# Side-chain requirements for a nanobody against a TfoX N-terminal domain

The site considered here lies on a TfoX N-terminal domain-containing protein from a Candidatus Rokubacteria bacterium. Its strands and loops mix flexible methionines and aromatic rings with lysines and arginines. The chemical problem is to cover the nonpolar groups closely without leaving charges or backbone amides buried and unpaired.

Target sequence: MPAGAGVKWPPAPAALVRRFALATGRLRGVEARKMFGYPAVFVNGNMIAGLVRDRMAIRLAAGDRERFLVLPGATPFIAMKGRVMKQWAVVPPAMLKSPAQLGRWLTRALAHGRSLAPKPVRRSRAK

Starting nanobody sequence: QVQLQESGGGLVQAGGSLRLSCTASGRTFSLAFMGWFRQAPGKDREFVAAIRLSRGNTDNAGSVKGRFTISRDNAKNTVYLQMNSLKPEDTAVYYCAASLGFFPGLEEFYDYWGQGTQVTVSS

This is the structural model for those sequences.
């Protein structure tokens, strides 16, 4: 059996892609990339936000993440084996409809990303 | 559960080539990505390359683009890292990793890891 044969990853909904692009387009000094077809943004080689399936994930410093997770509808980012991703949270649907609120949290994600050690810029092969 | 076994590491002169292999065993049906990371002495582990197993598309770190190629053999549940034009700075322990999904360039999203294989590039 080929590995991965049962796993499906549909494209992100167009409305979500547009909202992500608008919100992240206001950030200075970020690099927009696609990671296997999903939009993501980086600063100094470190990812700070990205899309996966129909959700938006955001990377935050520990204190900010704790405050973020108190918000209604915010959840930890949980990997497939149920592993909690410690720097990551899932943006609640209501916040996706609130550009000002989403923008404030993305500014904090950017600050966190800038505090991390720089990494080499990733390059994707075109499909 | 998935087990990963690397092979093909060793000593090679600068400018030379090596091919690393990683064979996955166990419940491999659910794997979405396989990839390679490396760690040089005194440095953080860094992403090298990854491949989406279902479609074969790849992603490489900028530092190895054009020199390293990741590929797969689905019949053998194996991925390869062809490393050409090797430089002394490529010296590291190379780790195979596998992910059930999500951001394949970030090591914290890989669920399974091999033991590592040493690559040493002499000048």

All structures and binding effects described here are computed, and none has been measured. Residues are numbered sequentially along each chain, not by an antibody scheme. Each step modifies the parent sequence, meaning the best design so far, and is compared with it.

## CDR3 and the target's Met35

The first step changes binder Gly105 to Ala, in CDR3, and predicted affinity is higher. The starting design has no reliable modelled pose, whereas the variant adopts one in which Ala105 grazes target Met35. So light a contact explains little, and the methyl group may act mainly by restricting the loop's flexibility. Ala105 is carried forward.

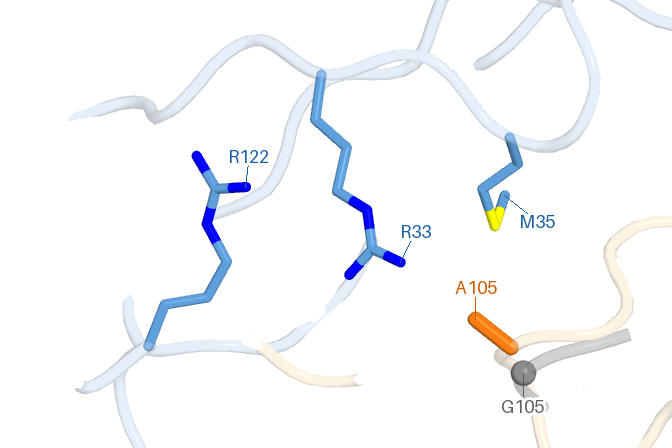
Gly105 to Ala near target Arg33, Met35 and Arg122, with the old side chain gray, the new one orange and target residues blue. Throughout, dashed lines are the polar contacts of just the one model drawn; only those that persist from model to model count as bonds in the text.

## CDR2 and the target's loops

Changing Ser54 to Tyr in CDR2 is predicted to weaken binding. The serine lightly touches target Ala3, Gly4 and Val7, while the tyrosine finds no stable partner. Binder Leu31 also loses its backbone hydrogen bond with target Gly4, Phe103 its packing on target Met35, and Tyr112 its hydrogen bond to target Lys81. These scattered losses suggest that the bulky ring shifts the whole nanobody.

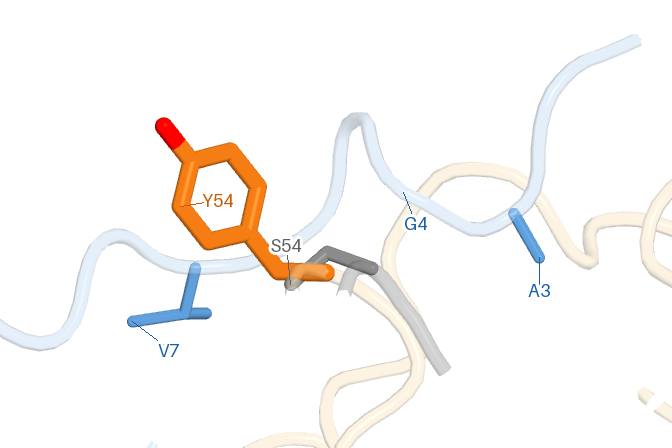
Ser54 to Tyr, with target Ala3, Gly4 and Val7.

With Asp59 to Asn, also in CDR2, predicted affinity is far lower. The aspartate forms a salt bridge with target Arg33 and lies against Phe36, but the variant cannot be placed reliably. Asparagine is almost the same size, so the missing negative charge is the likely cause.

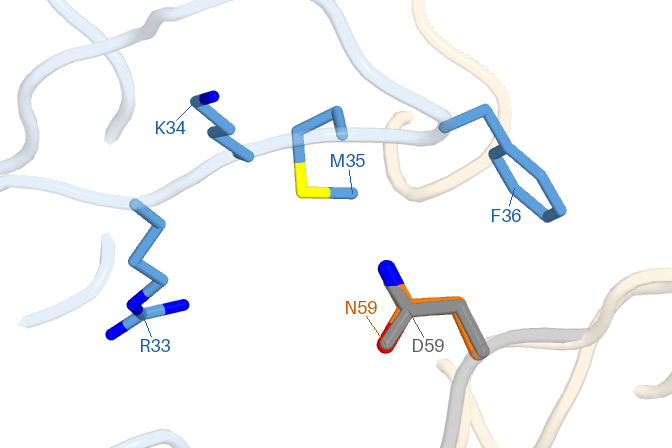
Asp59 to Asn, with target Arg33, Lys34, Met35 and Phe36.

## The hydrophobic face and the loops around it

The substitution of Phe103 to Leu in CDR3 underperforms by a wide margin in silico. The phenyl ring sits among target Met35, Met47, Gly50, Val52, Ala57 and Phe77, and without it no convincing pose emerges. Leucine is also hydrophobic, but it is smaller and not flat, and probably fills this pocket poorly.

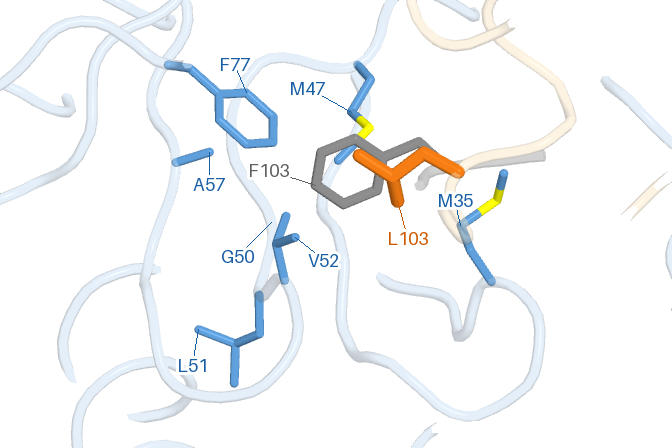
Phe103 to Leu, with target Met35, Met47, Gly50, Val52, Ala57 and Phe77.

The next step pairs Ser54 to Leu with Leu106 to Phe, and is predicted to weaken binding greatly. In the parent sequence, Ser54 brushes the target's N-terminal segment and Leu106, in CDR3, rests on target Met47 and Trp88. The variant has no dependable pose. Both substitutions add bulk and either could cause crowding, but their effects cannot be separated.

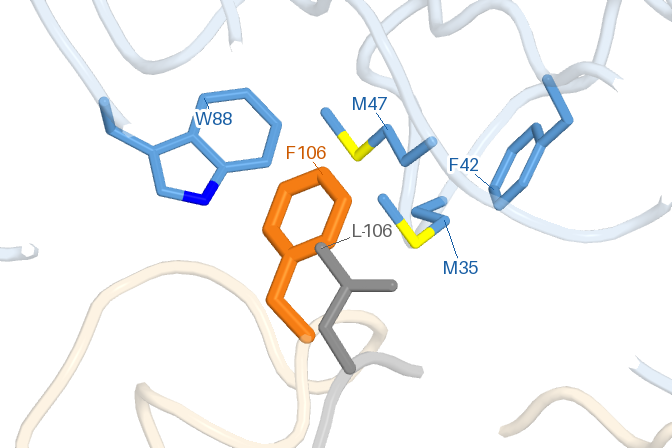
Leu106 to Phe, overlaid on the parent's pose, with target Met35, Phe42, Met47 and Trp88.

Phe103 to Met gives a much lower predicted affinity, and the model fails to settle on a complex. Methionine can adapt to many cavities, but it apparently cannot replace the broad, rigid surface that the ring presents to target Met47, Val52 and Phe77.

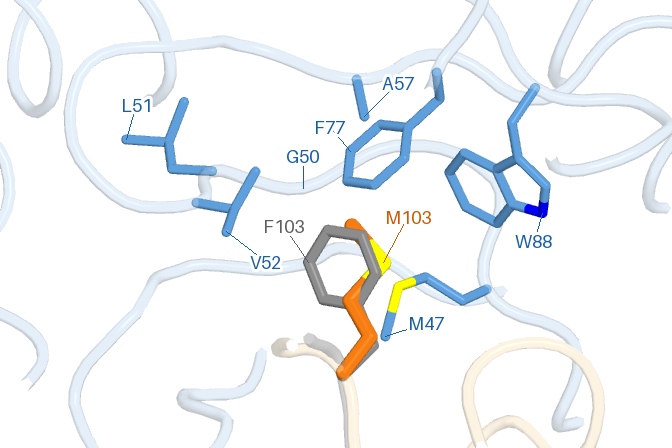
Phe103 to Met, with target Met47, Val52, Ala57, Phe77 and Trp88.

Combining Ile51 to Trp in CDR2 with Phe109 to Met in CDR3 underperforms severely in silico. Ile51 has only marginal contact with target Phe36, whereas Phe109 lies against target Phe77, Met85 and Trp88. The variant's placement is uncertain. Tryptophan may distort CDR2, or methionine may give up useful aromatic packing; the pair does not distinguish these possibilities.

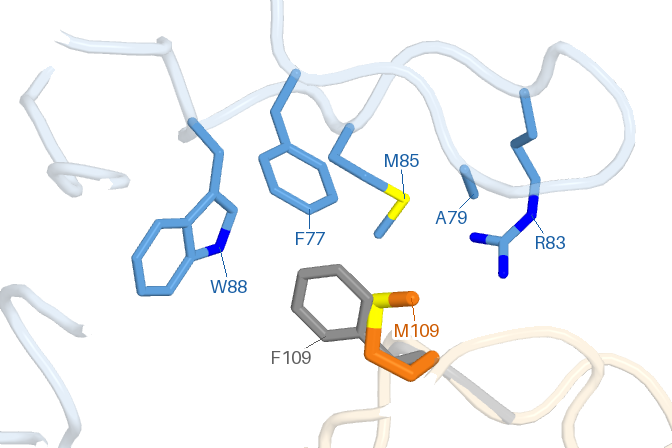
Phe109 to Met, overlaid on the parent's pose, with target Phe77, Met85 and Trp88.

Changing Phe103 to Tyr is predicted to weaken binding sharply. The ring is preserved, yet no reliable pose remains. The pocket around target Gly50, Val52 and Ala57 may offer the added hydroxyl neither room nor a hydrogen-bonding partner.

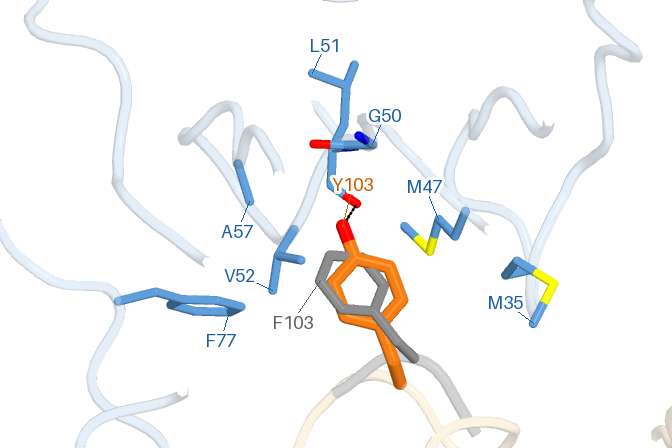
Phe103 to Tyr, with target Met35, Met47, Gly50, Val52, Ala57 and Phe77.

For Phe103 to Ile, predicted affinity is far lower and the pose is again unresolved. This short, branched side chain probably cannot span the pocket from target Met35 to Phe77. Together, the substitutions at this position suggest a need for a flat, wholly nonpolar ring.

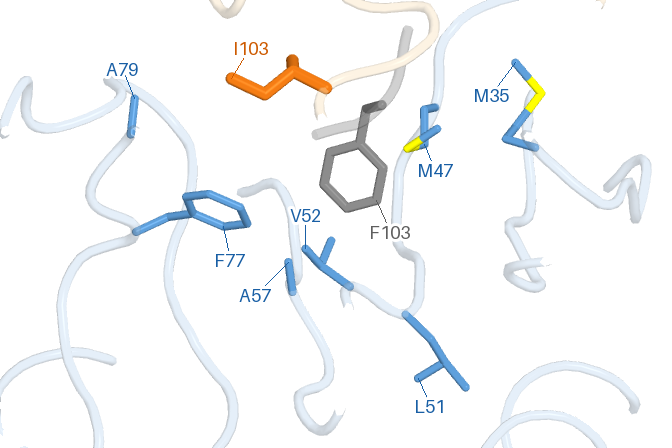
Phe103 to Ile, with target Met35, Met47, Val52, Ala57 and Phe77.

Gly101 to Lys, in CDR3, underperforms heavily in silico. The glycine just reaches target Trp9 and Met80, and the lysine variant yields no trustworthy complex. A long, charged chain may be unwelcome between these nonpolar residues, or the loop may need a backbone shape that glycine permits.

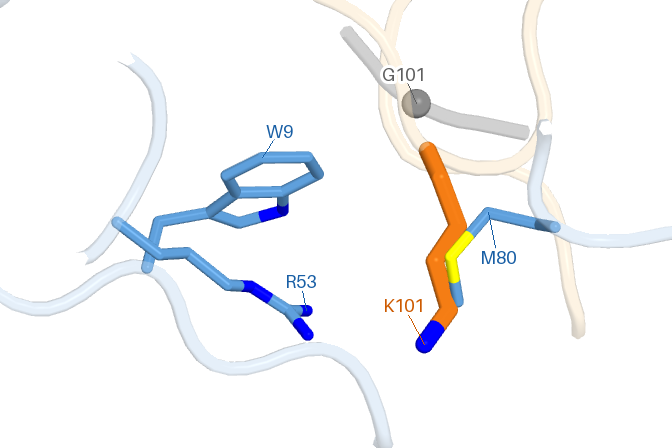
Gly101 to Lys, overlaid on the parent's pose, with target Trp9, Arg53 and Met80.

## The target's Trp9, Phe36 and Met80

Arg52 to Leu, in CDR2, is predicted to strengthen binding greatly. The arginine lies against target Phe36 and hydrogen-bonds to its backbone. Leucine gives up that bond but packs against both Phe36 and Trp9, so a compact hydrocarbon seems to suit these rings better than a charged group does.

Nearby, binder Phe29 gains a backbone hydrogen bond with target Gly6, while Leu31 loses its bond with Gly4 and binder Phe102 no longer rests on target Trp9. Leu52 joins Ala105 in the parent sequence.

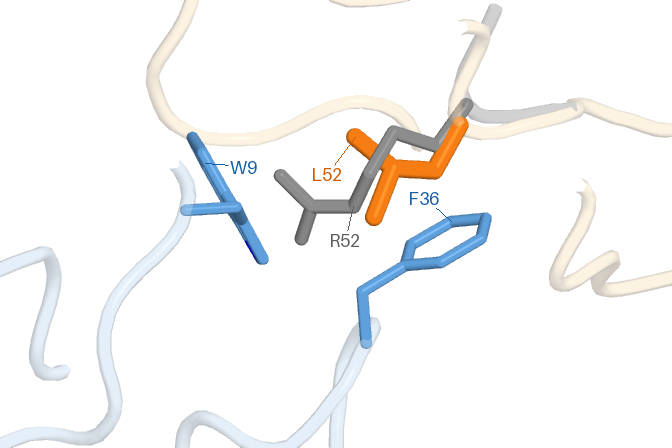
Arg52 to Leu, with target Trp9 and Phe36.

When Asn57 to Arg in CDR2 accompanies Leu100 to Gly in CDR3, predicted affinity is lower. Arg57 packs against target Phe36, which the asparagine only skims. Leu100 covers target Met80 and Lys81, whereas glycine makes only faint contact with Val7 and Met80.

Binder Ser63, Asn74 and Asp111 gain packing on target Arg122, Pro2 and Met80, respectively. However, binder Phe102 loses Met80, and Thr28 and Phe29 lose their backbone hydrogen bonds with target Gly4 and Gly6. The new contacts apparently do not compensate.

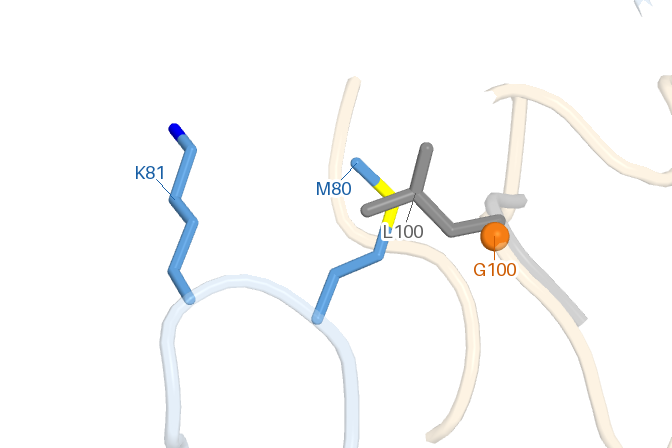
Leu100 to Gly, with target Met80 and Lys81.

Asn57 to Arg alone leaves predicted affinity essentially unchanged. The arginine packs on target Phe36 and hydrogen-bonds to its backbone, gains that may be offset by the cost of desolvating and ordering a long side chain. The preceding loss therefore probably stems from Gly100, alone or in that combination. The parent sequence keeps Asn57.

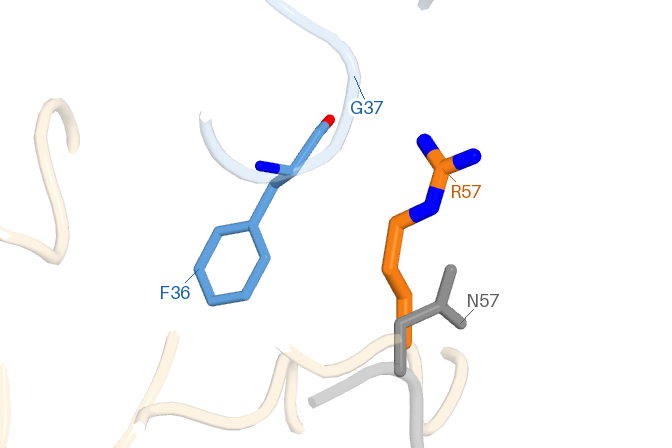
Asn57 to Arg, with target Phe36 and Gly37.

Leu53 to Pro, in CDR2, is predicted to weaken binding substantially. The leucine rests on target Ala3, and the proline variant has no well-defined pose. Proline constrains the backbone and removes an amide hydrogen, so it may reshape CDR2 as well as sacrifice this contact.

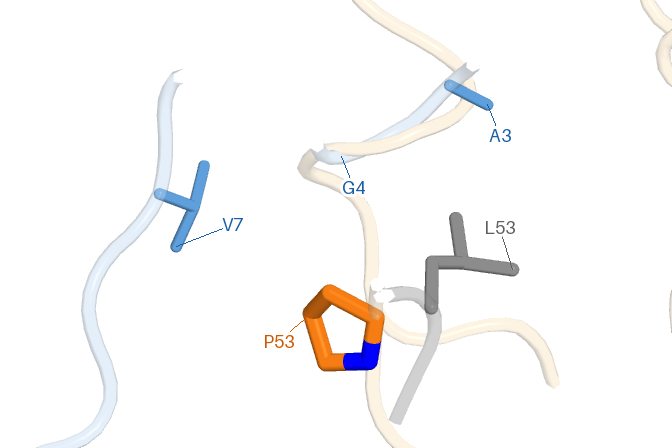
Leu53 to Pro, overlaid on the parent's pose, with target Ala3, Gly4 and Val7.

Leu100 to Gly together with Phe102 to Gly, both in CDR3, outperforms the parent sequence in silico. Leu100 packs on target Met80 and Lys81, and Phe102 on Val52, Phe77, Ala79 and Met80. Their replacements make only slight contacts, Gly100 with Met80 and Gly102 with Trp9, Val52 and Phe77. Binder Thr28 also loses its packing on target Ala3, and the Thr28 and Phe29 backbone bonds disappear.

In exchange, binder Phe103 reaches target Trp88, and Asp111 and Tyr112 close onto Met80. Removing both bulky side chains may let CDR3 seat differently. Since Gly100 accompanies a predicted loss while Phe102 is present, its effect seems to depend on context, and Gly102 is never tested alone. Both glycines are retained.

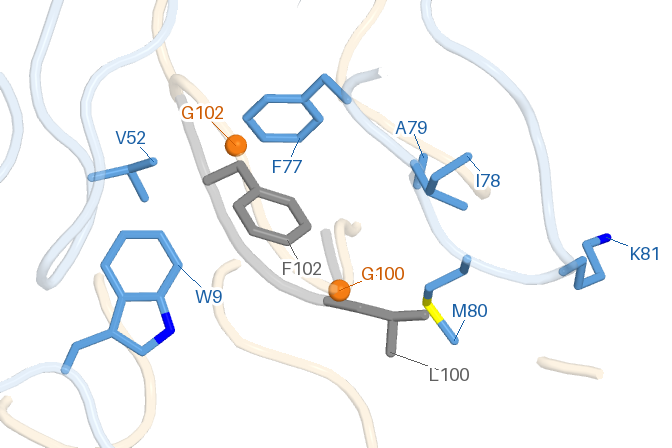
Leu100 to Gly and Phe102 to Gly, with target Trp9, Val52, Phe77, Ala79, Met80 and Lys81.

## The assembled interface

The best design overall carries Arg52 to Leu, Leu100 to Gly, Phe102 to Gly and Gly105 to Ala. Its predicted affinity is far higher than that of the starting design, and its interface is modelled with confidence.

Final sequence: QVQLQESGGGLVQAGGSLRLSCTASGRTFSLAFMGWFRQAPGKDREFVAAILLSRGNTDNAGSVKGRFTISRDNAKNTVYLQMNSLKPEDTAVYYCAASGGGFPALEEFYDYWGQGTQVTVSS

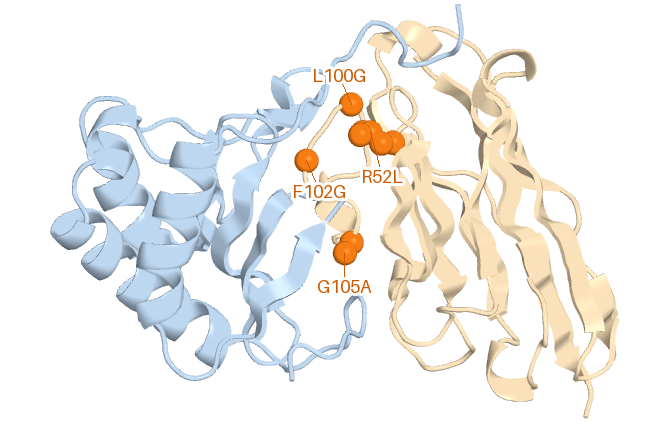
The final complex, with the target pale blue, the binder pale orange and side chains that differ from the start as orange spheres.

The predictions favor a hydrophobic core built on binder Phe103, in the pocket lined by target Met35, Met47, Gly50, Val52, Ala57 and Trp88. Binder Leu106 and Phe109 extend this core around Trp88, although neither is varied alone. Target Trp9 and Phe36 form a second patch, best served by nonpolar Leu52 with support from binder Phe33.

Around these patches, the models favor an acidic residue at binder position 59, which pairs with target Arg122 in the final complex, while Asp111 pairs with target Arg83. Binder Ser54 and Arg55 hydrogen-bond to the backbone of target Val7 and Trp9. Within CDR3, small residues are preferred: alanine at 105, glycine at 101, and glycines at 100 and 102 taken together.

The predictions argue against aliphatic side chains, methionine or tyrosine at 103, a bulky ring at 54, proline at 53, lysine at 101 and loss of the charge at 59.